Client: This site mixes exposed aromatic side chains with several acidic ones and a lysine. How does an antibody Fv cover the greasy parts while satisfying the charges? The target is an AI2M/AI1M-like HNH endonuclease domain-containing protein from Bacillota, possibly just one domain of it.

Target sequence: MIHKQKFYLKKPTLGLRLKNNKCEWCGKETNNLKVYQVKKLKDLIDEYAWHVFMKSINRKTLVVCNECFEKINNSNEE

Starting Fv: VH: EVQLVESGGGLVQPGGSLRLSCAASGFTFDEAGMHWVRQSPGKGLEWVARIYTYSGNTRYADSVKGRFTISADTSKNTAYLQMNSLRAEDTAIYYCSRTTFFGPEYIDYWGQGTLVTVSS VL: DIQMTQSPILLSASVGDRVTITCRASQDILSFLAWYQQRTNGSPRLLIYSADVLQSGVPSRFSGSRSGTDFTLTISSLQPEDIADYYCQQYYSGPYTFGAGTKVEIK

Consultant: Every structure and binding change here is computed, and none is confirmed by measurement. Numbering is sequential along each chain, and binder residues are marked VH or VL.

Client: The first step mutates VH glycine 103 to phenylalanine in CDR-H3, where the glycine only grazes target Trp25. Is that harmful or helpful?

Consultant: Helpful, by prediction, so this becomes the parent sequence. The ring rests on target Cys26 and Gly27. The pose shifts, bringing VH Phe101 against target Phe53 and letting VH Glu105 hydrogen-bond to target Trp25, so the benefit may come from repositioning as much as from the ring.

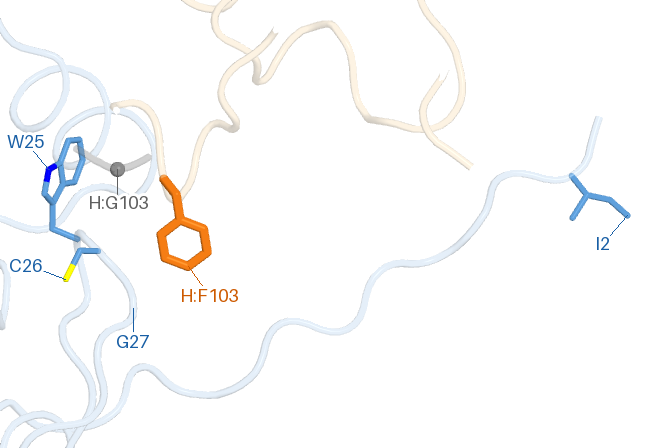
VH glycine 103 to phenylalanine, with the old residue gray, the new orange, and target Ile2, Trp25, Cys26 and Gly27 blue. Dashes in these pictures mark polar contacts in a single prediction; the description keeps to bonds found in a majority of the models.

Client: Take VH glutamate 31 to isoleucine, VH phenylalanine 103 to glycine and VL leucine 30 to glycine. The glutamate has no steady contact, the phenylalanine meets target Cys26 and Gly27, and the leucine meets target Glu67 and Glu70. Is the target held more firmly?

Consultant: No, less firmly in the model, and the parent sequence stays. Both glycines make only glancing contact, and VH Glu105 loses target Trp25 and Lys71. Lost packing may contribute, but no mutation is isolated.

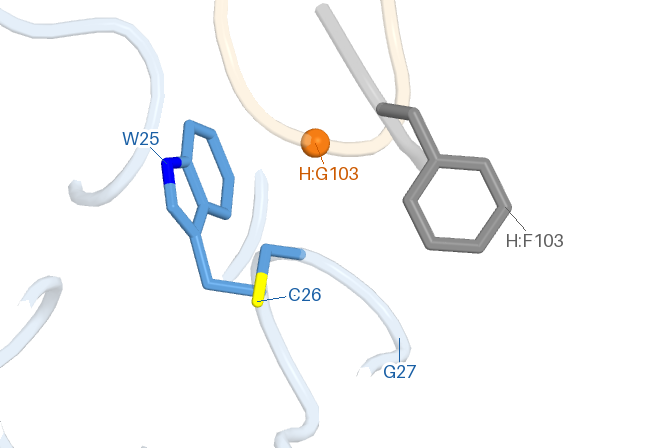
VH phenylalanine 103 to glycine, with target Trp25, Cys26 and Gly27.

Client: Gain, loss or no change from VH asparagine 57 to glutamine, VH phenylalanine 103 to glycine and VL leucine 30 to tyrosine? The asparagine hydrogen-bonds to the backbone of target Asp46, and the others sit as before.

Consultant: No appreciable change is predicted, so none is kept. The glutamine lies against target Glu47, the glycine backbone bonds to target Trp25, and the tyrosine retains the leucine's partners. These contacts may offset those lost.

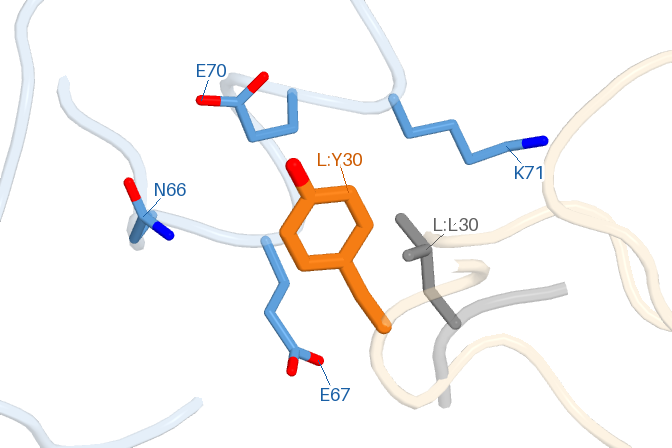
VL leucine 30 to tyrosine, with target Asn66, Glu67, Glu70 and Lys71.

Client: VH tyrosine 52 to methionine replaces a CDR-H2 ring resting on target Ala49. Is this variant a poorer binder?

Consultant: Yes, it is predicted to be far poorer, and no reliable pose emerges. A flexible chain may be unable to replace the ring's broad, rigid face.

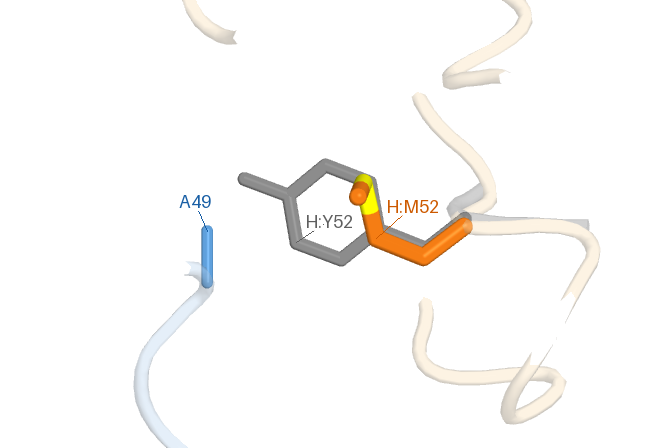
VH tyrosine 52 to methionine, with target Ala49.

Client: Is VL phenylalanine 32 to glutamate harmful or helpful? This CDR-L1 ring lies across target Glu67, Cys68 and Lys71.

Consultant: Very harmful, as computed, with no dependable pose to inspect. The mutation probably sacrifices packing while putting negative charge near target Glu67.

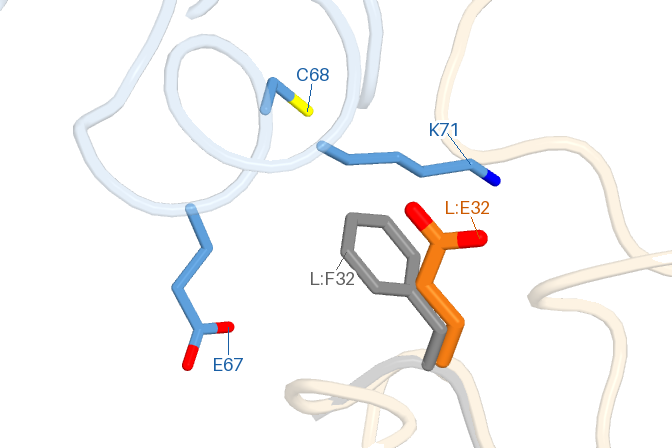
VL phenylalanine 32 to glutamate, overlaid on the parent pose with target Glu67, Cys68 and Lys71.

Client: I'm curious whether VL tyrosine 92 to leucine, in CDR-L3, gives a firmer hold. The tyrosine leans on target Lys71 and hydrogen-bonds to target Asn74.

Consultant: No, the expected hold is far weaker, and the Fv cannot be placed confidently. Leucine lacks both ring and hydroxyl, and either could matter.

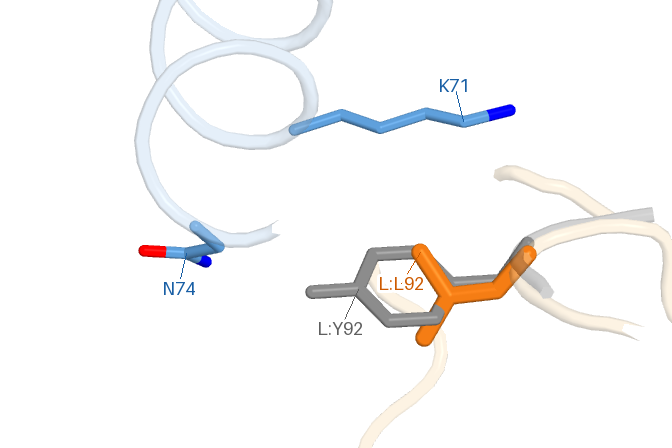
VL tyrosine 92 to leucine, overlaid on the parent pose with target Lys71 and Asn74.

Client: This step combines VH asparagine 57 to lysine, VH phenylalanine 103 to threonine and VL valine 53 to aspartate. The asparagine bonds to target Asp46, the ring meets target Cys26 and Gly27, and the valine has no steady partner. Gain, loss or no change?

Consultant: Essentially no predicted change, so the parent sequence stands. The aspartate forms a salt bridge with target Lys28 and the threonine backbone bonds to target Trp25, while the lysine hardly reaches target Glu47. VH Glu105 loses target Trp25, so gains and losses may cancel.

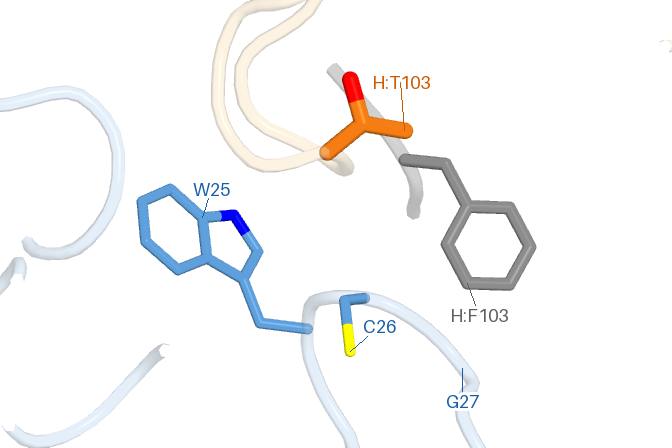
VH phenylalanine 103 to threonine, with target Trp25, Cys26 and Gly27.

Client: Does VL phenylalanine 32 to aspartate, replacing the ring on target Glu67, Cys68 and Lys71, make a poorer binder?

Consultant: Yes, far poorer by prediction, with no trustworthy pose. Both acids fare badly, suggesting that nearby target Lys71 cannot compensate for swapping the ring for a charge.

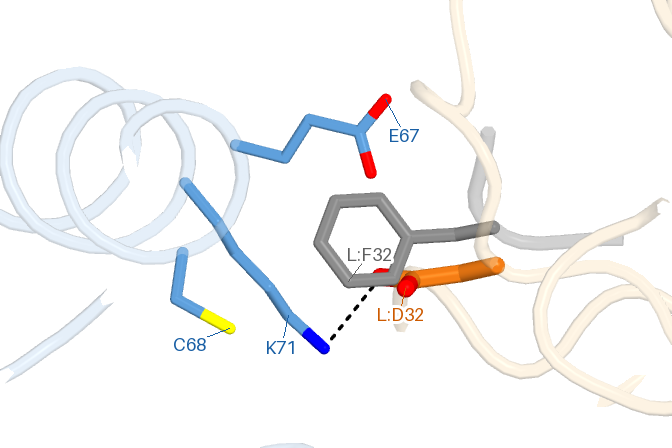
VL phenylalanine 32 to aspartate, with target Glu67, Cys68 and Lys71.

Client: Consider VH glutamate 105 to aspartate, VL serine 31 to arginine and VL tyrosine 92 to histidine. On the target, the glutamate engages Trp25 and Lys71, the serine hydrogen-bonds to Glu67, and the tyrosine contacts Lys71 and Asn74. Harmful or helpful?

Consultant: Very harmful in the model, and no pose is reliable. Reshaping these side chains may disrupt their polar contacts, but the blame cannot be divided.

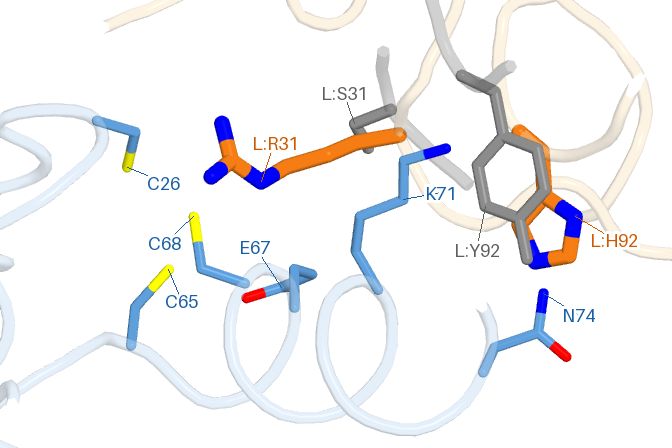
VL serine 31 to arginine and VL tyrosine 92 to histidine, with target residues including Glu67, Lys71 and Asn74.

Client: Does VH tyrosine 54 to leucine leave the target bound more firmly? This CDR-H2 tyrosine sits against target Val52.

Consultant: Yes, more firmly by prediction, giving a new parent sequence. The leucine only brushes target Val52, which does not explain the gain. The shifted pose might: VH Tyr52 meets target Tyr48, VH Ser55 meets target Asp46, and the VH Phe101 backbone bonds to target Trp25. Meanwhile, VH Phe103 leaves target Cys26 and Gly27.

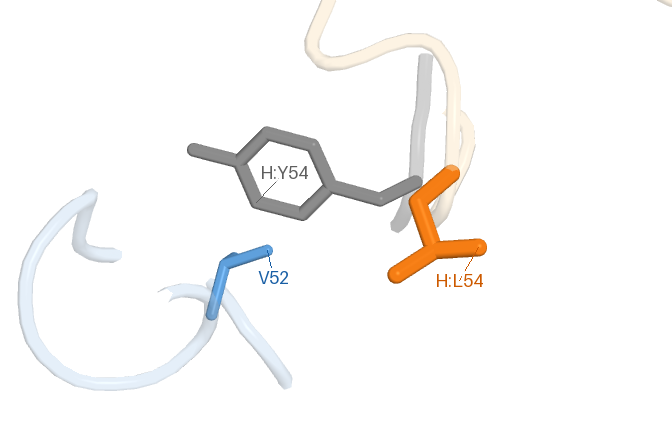
VH tyrosine 54 to leucine beside target Val52, with the earlier binder overlaid on the new pose.

Client: Gain, loss or no change from VH phenylalanine 101 to isoleucine, VH glutamate 105 to asparagine and VL phenylalanine 32 to glutamate? On the target, the first contacts Trp25, Ala49, Val52 and Phe53, the second Ala49, and the third Glu67, Cys68 and Lys71.

Consultant: A large predicted loss, without a credible pose. The VL mutation is damaging alone and could account for it.

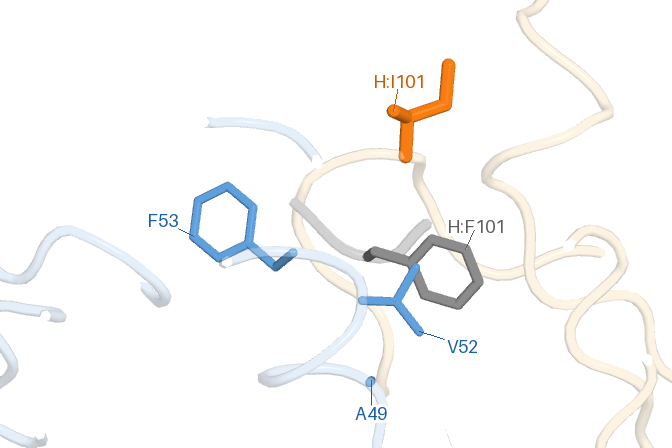
VH phenylalanine 101 to isoleucine, overlaid on the parent pose with target Ala49, Val52 and Phe53.

Client: Now VH phenylalanine 101 to isoleucine joins VH glutamate 31 to phenylalanine and VH serine 55 to valine. The old ring sits as before, the glutamate has no steady contact, and the serine touches target Asp46. Is this a poorer binder?

Consultant: Yes, much poorer as computed, so it is dropped. The isoleucine keeps only target Val52, the valine touches target Asp46 and Val52, and VH Phe31 finds no steady partner. Reduced contact at VH 101 may contribute, but the contacts do not clearly explain so large a loss.

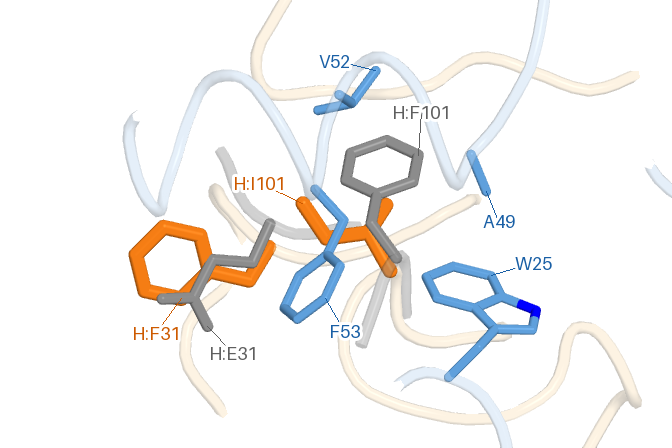
VH phenylalanine 101 to isoleucine and VH glutamate 31 to phenylalanine, with target Trp25, Ala49, Val52 and Phe53.

Client: What about VH serine 55 to valine and VH phenylalanine 101 to isoleucine with VH phenylalanine 103 to glycine? The first two start from the same contacts, and VH Phe103 only skims target Trp25. Harmful or helpful?

Consultant: Helpful, the model says, and all three enter the parent sequence. The valine spans target Asp46 and Val52, while the isoleucine keeps target Ala49, Val52 and the backbone bond to Trp25. VH Glu105 gains a hydrogen bond to the backbone of target Ala49. Glycine makes little contact but may let the loop settle. However, this variant also differs from the previous one in retaining VH Glu31, so glycine cannot take sole credit.

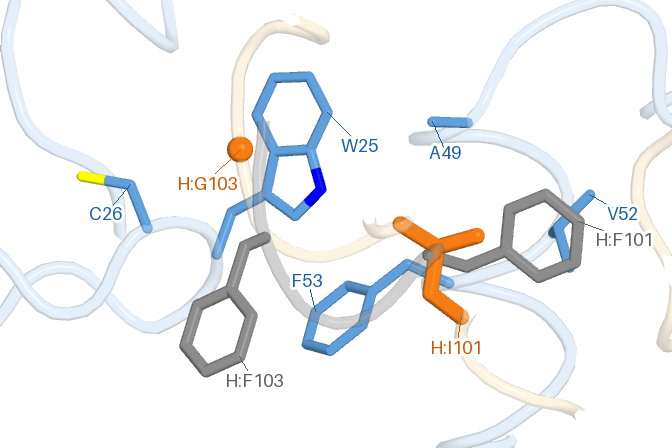
VH phenylalanine 101 to isoleucine and VH phenylalanine 103 to glycine, with target Trp25, Cys26, Ala49, Val52 and Phe53.

Client: I'm curious whether VH asparagine 57 to arginine tightens the hold. The asparagine now rests on target Asp46.

Consultant: No, the predicted hold is about as firm, and asparagine stays. Arginine adds a salt bridge to target Glu47, perhaps offset by the cost of shedding water and ordering a long side chain.

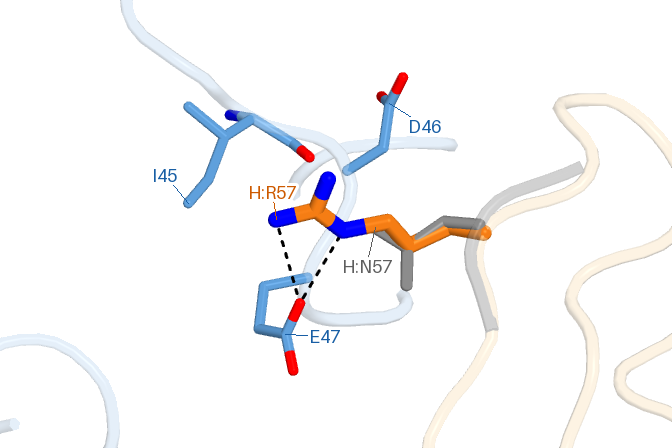
VH asparagine 57 to arginine, with target Ile45, Asp46 and Glu47.

Client: Gain, loss or no change from VH threonine 100 to serine? The threonine scarcely reaches target Ala49.

Consultant: No real change is predicted, and threonine stays. Serine has no steady contact, and VH Glu105 loses its bond to target Ala49, suggesting that bond contributes little.

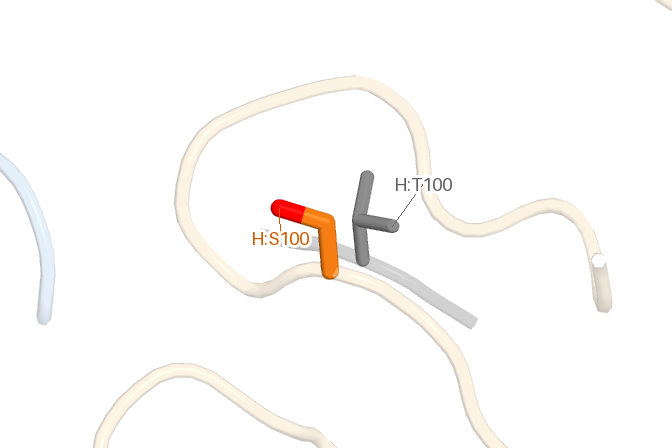
VH threonine 100 to serine, with no target residue close enough to draw.

Client: Which design comes out best overall?

Consultant: The one carrying VH tyrosine 54 to leucine, VH serine 55 to valine and VH phenylalanine 101 to isoleucine, with VH 103 back at glycine. It is predicted to bind far better than the start, with moderate confidence in its interface.

Final Fv: VH: EVQLVESGGGLVQPGGSLRLSCAASGFTFDEAGMHWVRQSPGKGLEWVARIYTLVGNTRYADSVKGRFTISADTSKNTAYLQMNSLRAEDTAIYYCSRTTIFGPEYIDYWGQGTLVTVSS VL: DIQMTQSPILLSASVGDRVTITCRASQDILSFLAWYQQRTNGSPRLLIYSADVLQSGVPSRFSGSRSGTDFTLTISSLQPEDIADYYCQQYYSGPYTFGAGTKVEIK

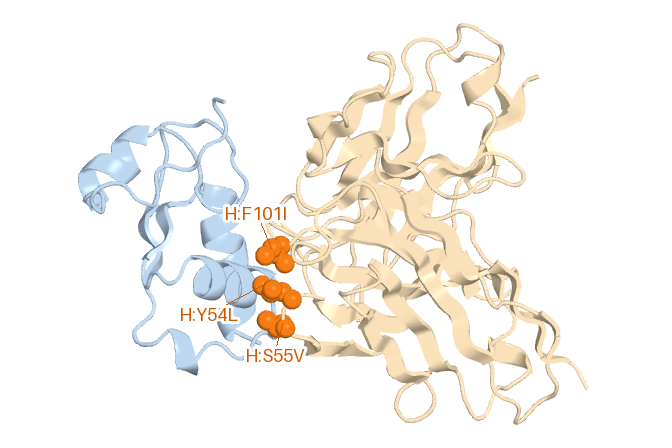
The final complex, with the target pale blue, the binder pale orange, and side chains that differ from the start as orange spheres.

Client: What does this target want from a binder?

Consultant: The predictions favor keeping three aromatics: VH Tyr52 on target Tyr48, Ala49 and Val52, VL Phe32 on target Glu67 and Lys71, and VL Tyr92 at target Lys71 and Asn74. They also favor aliphatic side chains at VH 54, 55 and 101 around target Val52, the latter two in the company of VH Gly103 and Glu31.

VH Phe102 and Pro104 cover target Phe53 and Trp25 respectively, while VH Arg59 pairs with target Glu47 and VL Ser31 with target Glu67, though none is tested alone. Extra salt bridges bring no evident gain. Above all, the predictions argue against acids at VL 32, methionine at VH 52 and leucine at VL 92.